The target is an ArsR family transcriptional regulator from Desulfovibrionaceae.

Target sequence: MNKRYEKFELENLRSCVLQTLEETPSGTMNESLLDSIAHGAYGFDSNRKRMVQTLRWLDEKALVKLDAPNESCIVATITAFGSRVAKGVEVCPGVKRPERKA

Starting minibinder sequence: SAEEFERLLRKMIEIINRAITSPQAKKSDSEPSEEEKKIIRRAKSLLVLLFLILRAFRAARRAQ

Predicted starting complex, target first:
Amino acid sequence: MNKRYEKFELENLRSCVLQTLEETPSGTMNESLLDSIAHGAYGFDSNRKRMVQTLRWLDEKALVKLDAPNESCIVATITAFGSRVAKGVEVCPGVKRPERKA
Amino acid sequence: SAEEFERLLRKMIEIINRAITSPQAKKSDSEPSEEEKKIIRRAKSLLVLLFLILRAFRAARRAQ
């Protein structure tokens, strides 16, 4: 019913994923771990289905590259474009801009 | 230095992430043992804590 509310939450989650990958030196992390970090460090409810959908959206926008070595594991690697968006150097509609002073 | 501390945190994140993520992608057909599951759970908890610390540290630097 509140689609604007859900849209805001998805935009935050997309930013959360990109920032998490950017802070990871390899830029690579699986979906289970991304969901754990989003929950434990960022306060999202744990929701693996939503995380998978979020990763597919990010892949479609060329912000990450997905690899699925098996049915129960999705591995995301941030791209150069994703890194720039995570840093706030570039803007991607649908991704909340990273926080800055002020 | 603040930059050295962040670099250490990111290095620790990489070590733990690699330990959790990469070995299962190889050719092994084995399911993880109960001991391995416990180690993975603990490693995930530590990684979450490291991200909390990193976020707090960066917030403090921006407030300066």
């Amino acid at each position: 019913m509140n689609k604007r509310y859900e849209k805001f939450e998805l935009e935050n989650l997309r930013s959360c994923v990109l920032q998490t990958l950017e802070e990871t030196p390899s830029g690579t992390m699986n979906e289970s771990l991304l969901d754990s970090i989003a929950h434990g460090a960022y306060g999202f409810d744990s929701n693996r289905k939503r995380m998978v959908q979020t990763l597919r959206w990010l892949d479609e926008k060329a912000l990450v590259k997905l690899d699925a070595p098996n049915e129960s594991c999705i591995v995301a690697t941030i791209t150069a474009f994703g890194s720039r968006v995570a840093k706030g150097v570039e803007v991607c509609p649908g991704v909340k801009r990273p926080e800055r002073k002020a | 230095s603040a930059e050295e501390f962040e670099r250490l945190l990111r290095k620790m994140i990489e070590i733990i992430n690699r330990a959790i993520t990469s070995p299962q992608a190889k050719k092994s057909d084995s399911e993880p043992s109960e001991e391995e599951k416990k180690i993975i759970r603990r490693a995930k908890s530590l990684l979450v804590l490291l991200f909390l610390i990193l976020r707090a540290f960066r917030a403090a630097r921006r407030a300066q």

All structures and outcomes here are computed rather than measured, so read every binding effect as a prediction.

## Step 1

Could p.Ile20Val boost the binder's affinity for the target?

Yes, predicted binding improves, making this variant the parent, the best design so far and the base for further substitutions. In helix 1, either side chain rests against target Leu33, so the contacts leave the gain unexplained.

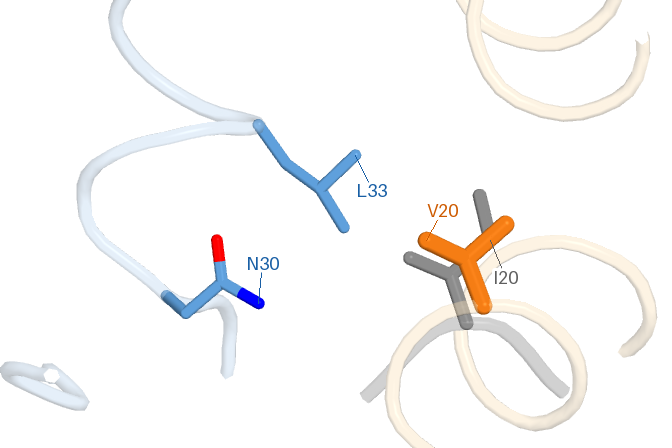
Here is p.Ile20Val near target Asn30 and Leu33, with the old side chain gray, the new one orange and target residues blue. Throughout, dashed lines are the polar contacts of just the one model drawn; the text goes by what most predictions agree on, which may be fewer bonds.

## Step 2

I'm curious: does p.Gln24Met + p.Pro32Arg hold the target more firmly than the parent does?

Yes, more firmly in the model, and both are kept. In helix 1, Gln24 has no lasting contact, whereas Met24 lies against target Asn30 and hydrogen-bonds through its backbone to target Asn70. Binder Ala25 also gains target Pro69. Loop position 32 stays unengaged, which suggests methionine matters more, though neither substitution is isolated.

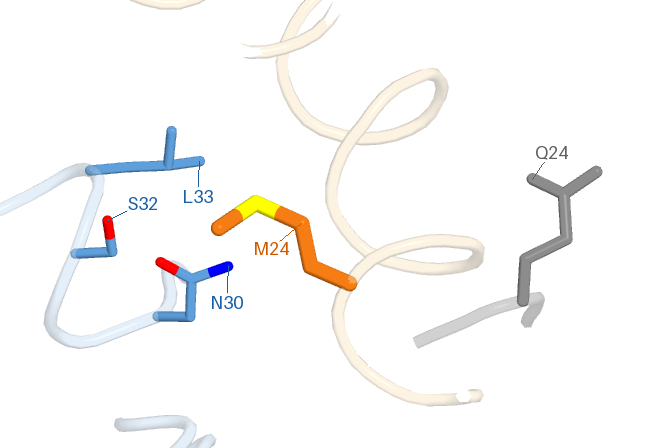
Target Asn30, Ser32 and Leu33 accompany p.Gln24Met, with the old binder laid onto the new pose.

## Step 3

Does p.Arg10Glu + p.Phe51Met + p.Leu52Trp make this a weaker binder?

Yes, it is predicted to be weaker. In helix 2, Met51 trades phenylalanine's packing against target Thr20 and Ile37 for Glu23, while Trp52 adds a hydrogen bond to the target's Gly40 backbone. In helix 1, Glu10 loses arginine's bond to the target's Glu23 backbone. Lost aromatic packing or the charge reversal could be responsible.

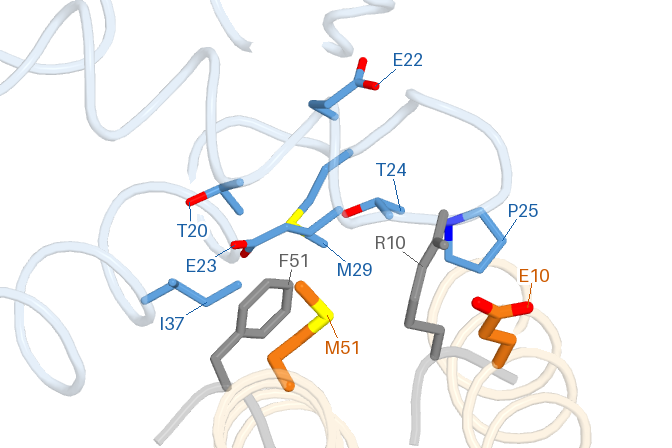
Here are p.Phe51Met and p.Arg10Glu with target Thr20, Glu23, Pro25 and Ile37.

## Step 4

The p.Ile16Val + p.Asp29Ala + p.Arg58His variant and the parent bind about equally: true or false?

False; the variant is predicted to bind better and becomes the parent. Loop residue Ala29 forms a backbone hydrogen bond to target Ser72, which aspartate only grazes. Position 16 in helix 1 remains unengaged, and His58 in helix 2 gives up a salt bridge to target Glu23. A better-seated loop may outweigh that loss.

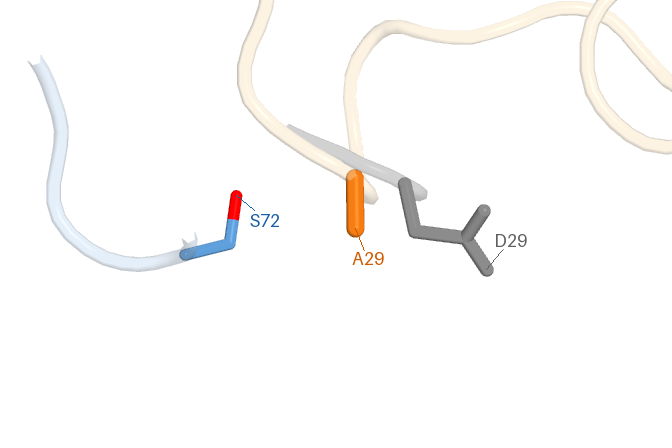
Target Ser72 appears beside p.Asp29Ala.

## Step 5

Will the target be bound less tightly after p.Arg10Asn + p.Met24Ser?

Yes, far less tightly, by prediction. Binder Asn10 loses the salt bridge to target Glu23, and binder Glu14 lets go of target Ser26. Ser24 retains the binder's backbone bond to target Asn70 but seems too short to cover Asn30. Either substitution could drive the drop.

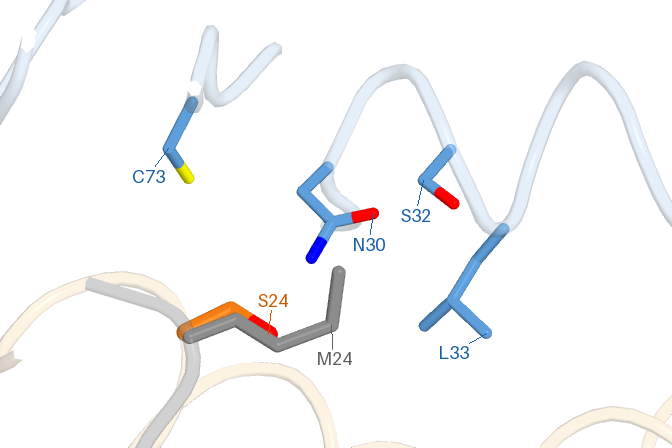
Target Asn30, Ser32, Leu33 and Cys73 accompany p.Met24Ser.

## Step 6

Could p.Lys26Pro + p.Arg55Lys strengthen binding?

No, predicted binding falls. In helix 2, Lys55 preserves arginine's contacts with target Ala41 and Tyr42. However, binder Met24 and Ala29 lose their backbone bonds to target Asn70 and Ser72. Proline at the end of helix 1 may distort this stretch.

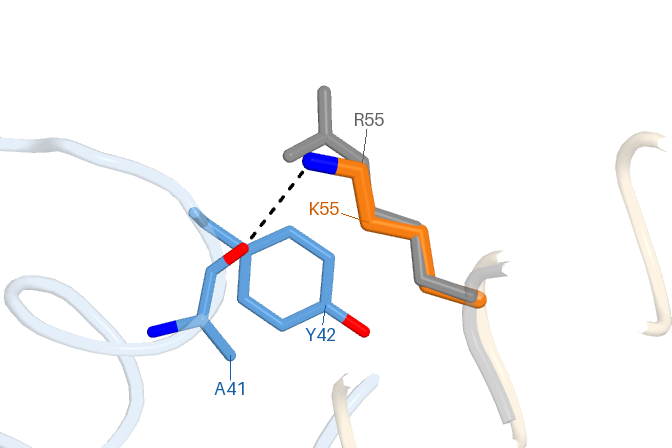
Target Ala41 and Tyr42 appear beside p.Arg55Lys.

## Step 7

Would you say p.Ile13Leu grips the target more firmly than the parent?

No, less firmly in the model. This helix 1 position merely shifts from brushing target Thr24 to brushing Glu23, which does little to explain the decline.

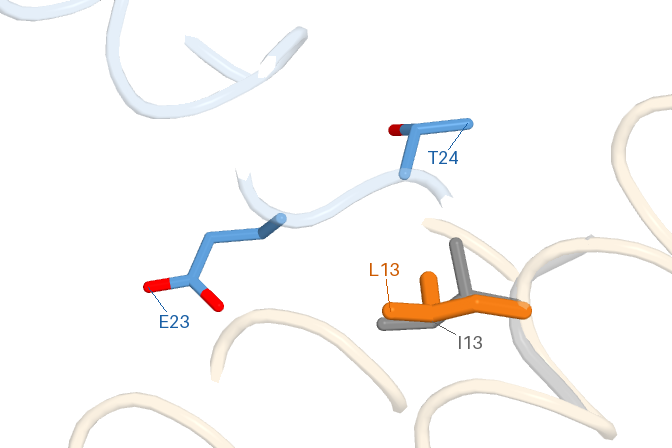
Here is p.Ile13Leu near target Glu23 and Thr24.

## Step 8

Does p.Ser28Pro + p.His58Asn weaken the binder?

No, predicted binding is essentially unchanged, and the parent stays. In the loop, Pro28 replaces serine's hydrogen bond to target Glu71 with packing, perhaps an even trade. Binder Asn58, like histidine, only skims target Glu23.

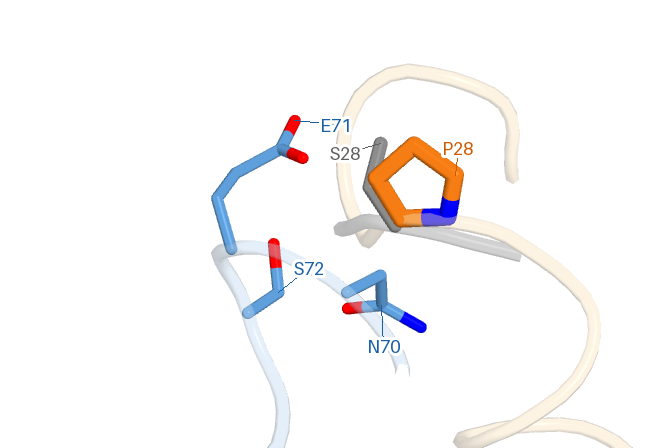
Target Asn70, Glu71 and Ser72 accompany p.Ser28Pro.

## Step 9

True or false: p.Glu14Asp + p.Leu52Glu binds about as well as the parent?

True, as computed, so neither is kept. In helix 1, the shorter Asp14 still meets target Pro25 but loses the hydrogen bond to Ser26. Binder Glu52 touches target Ala41 as leucine does. Both positions appear to allow some variation.

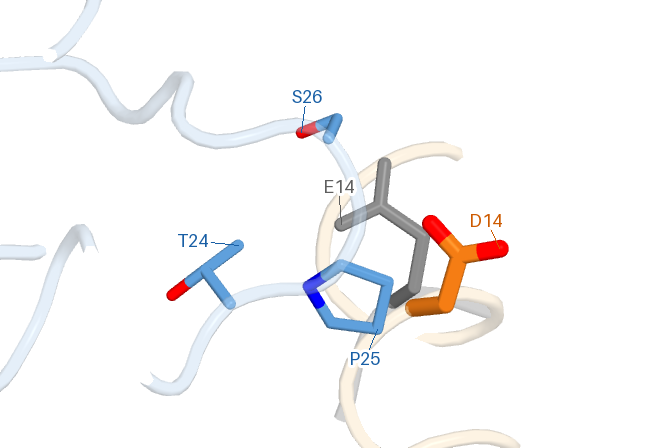
Here is p.Glu14Asp near target Thr24, Pro25 and Ser26.

## Step 10

Will the target be held less tightly after p.Ser28Pro + p.Ala60Ile?

No, more tightly in the prediction, and both carry forward. Binder Pro28 stays against target Asn70 but loses serine's bond to Glu71, while position 60 in helix 2 has no stable contact before or after. The contacts do not explain the gain, and proline's neutral showing in step 8 cautions against crediting it alone.

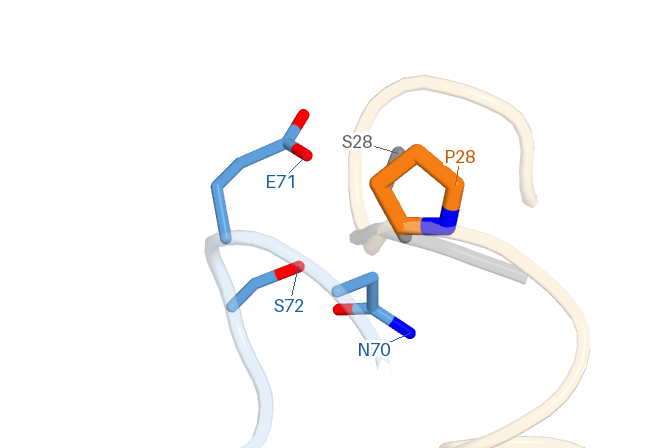
Target Asn70, Glu71 and Ser72 appear beside p.Ser28Pro.

## Step 11

Could p.Ala25Gly + p.Lys27Leu raise affinity?

No, predicted affinity drops. Near the end of helix 1, Gly25 lacks the methyl group that meets target Pro69. In the loop, Leu27 loses lysine's backbone bond to target Asn70. Both losses plausibly loosen the hold on this target loop.

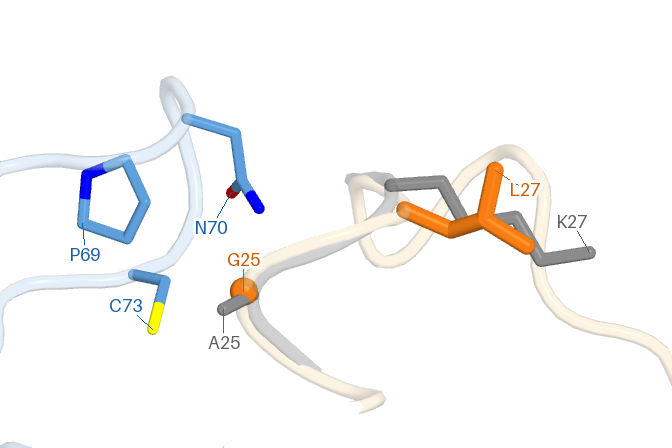
Here are p.Ala25Gly and p.Lys27Leu with target Pro69, Asn70 and Cys73.

## Step 12

May I ask whether p.Asn17Met secures the target more firmly than the parent does?

No, less firmly, as modelled. In helix 1, Asn17 hydrogen-bonds to the target's Thr28 backbone. Methionine instead contacts target Thr24, Met29 and Leu33, while binder Arg10 and Glu14 lose target Pro25 and Ser26, respectively. Added nonpolar bulk apparently cannot replace a well-placed amide.

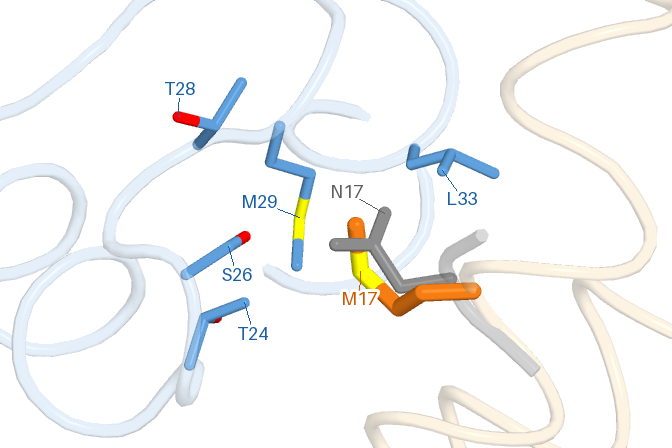
Target Thr24, Thr28, Met29 and Leu33 accompany p.Asn17Met.

## Step 13

Does p.Arg10Leu + p.Pro23Ala + p.Leu52Ile make a weaker binder?

No, computed binding is about level, and the parent stands. Binder Leu10 forfeits the salt bridge to target Glu23, position 23 in helix 1 remains unengaged, and Ile52 still meets target Ala41. New contacts from binder Thr21 to target Asn30 and Val75 may compensate.

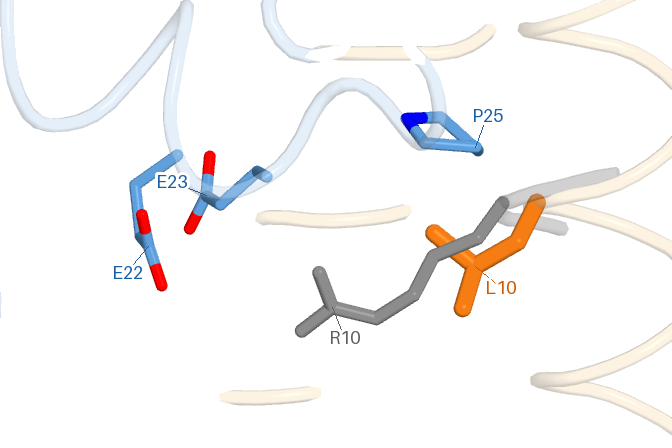
Here is p.Arg10Leu near target Glu22, Glu23 and Pro25.

## Step 14

The p.Met24His + p.Val48Gln variant binds much like the parent: true or false?

False; it is predicted to bind far worse. Binder His24 adds a hydrogen bond to target Asn30, and Gln48 in helix 2 bonds to target Ser36 but loses valine's contact with Ala41. Binder Lys27 and Pro28 also lose their hold on target Asn70. Nonpolar fit may matter more here than extra hydrogen bonds.

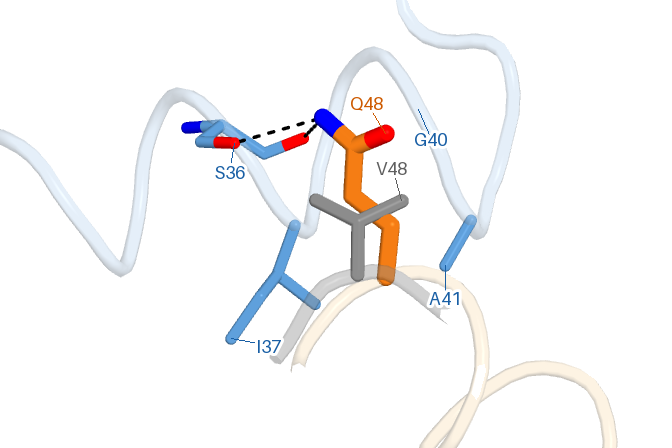
Target Ser36, Ile37, Gly40 and Ala41 accompany p.Val48Gln.

## Step 15

Will p.Leu52Ile alone leave the target less tightly bound?

No, about as tightly in the model, and it is not kept. Both isomers lean on target Ala41, a contact seemingly indifferent to branching.

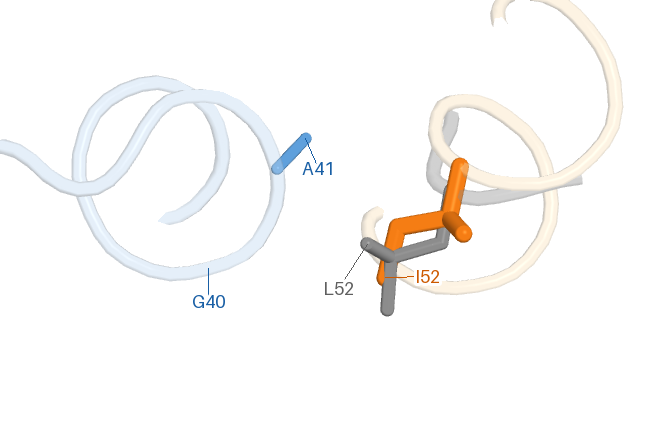
Target Gly40 and Ala41 appear beside p.Leu52Ile.

## Step 16

Could p.Arg41Glu + p.Arg42Glu boost binding?

No, predicted binding stays level, and the parent remains. Neither helix 2 position engages the target steadily before or after, which may be why reversing their charges matters little.

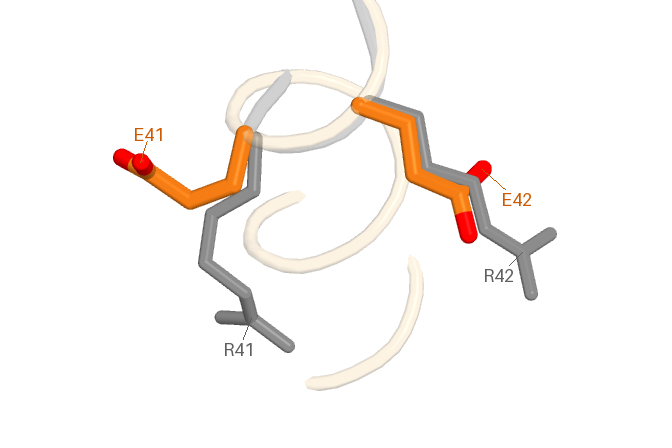
Here are p.Arg41Glu and p.Arg42Glu, with no target residue close enough to draw.

## Step 17

I'd appreciate your insight: does p.Lys26Ala + p.Arg55Leu hold the target more firmly than the parent?

No, about as firmly by prediction, so neither is adopted. Binder position 26 still only grazes target Asn70. Binder Leu55 loses arginine's hydrogen bond to the target's Ala41 backbone but stays against Tyr42, suggesting that packing may suffice.

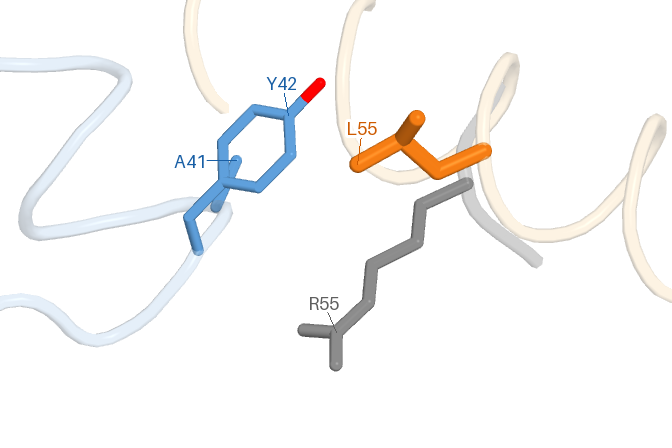
Target Ala41 and Tyr42 accompany p.Arg55Leu.

## Step 18

Does p.Met24Gln + p.Leu54Glu weaken binding?

Yes, predicted binding is much weaker. Binder Gln24 exchanges methionine's packing against target Asn30 for a hydrogen bond. In helix 2, Glu54 puts a negative charge beside target Glu23, where leucine offers neutral contact. Repulsion and lost packing could both contribute.

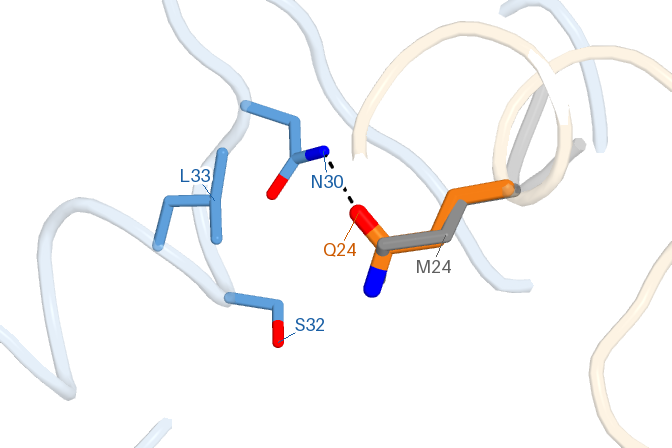
Here is p.Met24Gln near target Asn30, Ser32 and Leu33.

## Step 19

True or false: p.Leu8Gln + p.Leu52Ile + p.Arg55Leu and the parent bind about equally?

True, as modelled, and the parent is retained. Position 8 in helix 1 stays off the interface. Binder Ile52 and Leu55 maintain contact with target Ala41, and Leu55 with Tyr42, so arginine's hydrogen bond again looks dispensable.

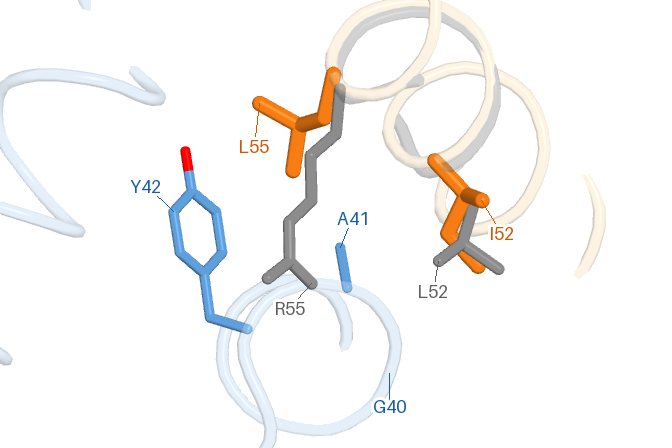
Target Gly40, Ala41 and Tyr42 appear beside p.Arg55Leu and p.Leu52Ile.

## The resulting design

Which design comes out best?

The step 10 design does, with predicted binding far better than at the start. It carries p.Ile16Val + p.Ile20Val + p.Gln24Met + p.Ser28Pro + p.Asp29Ala + p.Pro32Arg + p.Arg58His + p.Ala60Ile.

Final sequence: SAEEFERLLRKMIEIVNRAVTSPMAKKPASERSEEEKKIIRRAKSLLVLLFLILRAFHAIRRAQ

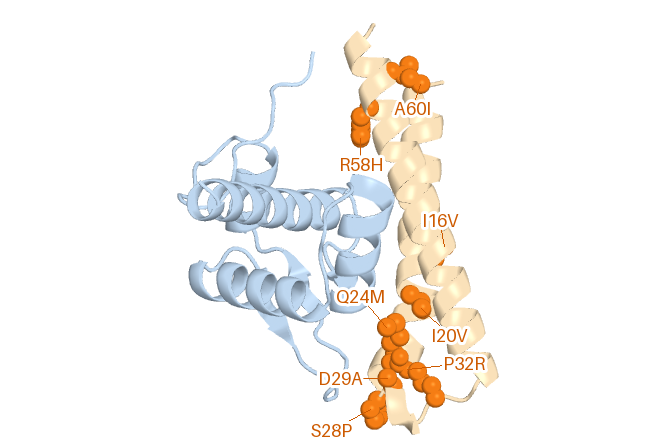
The final complex shows the target pale blue, the binder pale orange and side chains that differ from the start as orange spheres.

What does this target want from a binder?

In helix 1, the predictions favor an amide at 17 for the target's Thr28 backbone, methionine at 24 against target Asn30, and alanine at 25 against target Pro69. Binder backbone at 24, 25, 27 and 29 bonds to target Asn70 and Ser72. Binder Arg10 pairs with target Glu23, though one variant does as well without it.

In helix 2, they favor nonpolar Val48 and Phe51 over the target surface around Ile37 and Ala41, and uncharged Leu54 beside target Glu23. Binder Lys44 and Leu47 also make contact but are untested, while 41, 42, 52 and 55 appear tolerant.

The predictions argue against methionine at binder position 17 and leucine at 13. Combined substitutions also caution against polar replacements at 24 and 48, acids at 10 and 54, losing the ring at 51, and glycine or proline at the end of helix 1.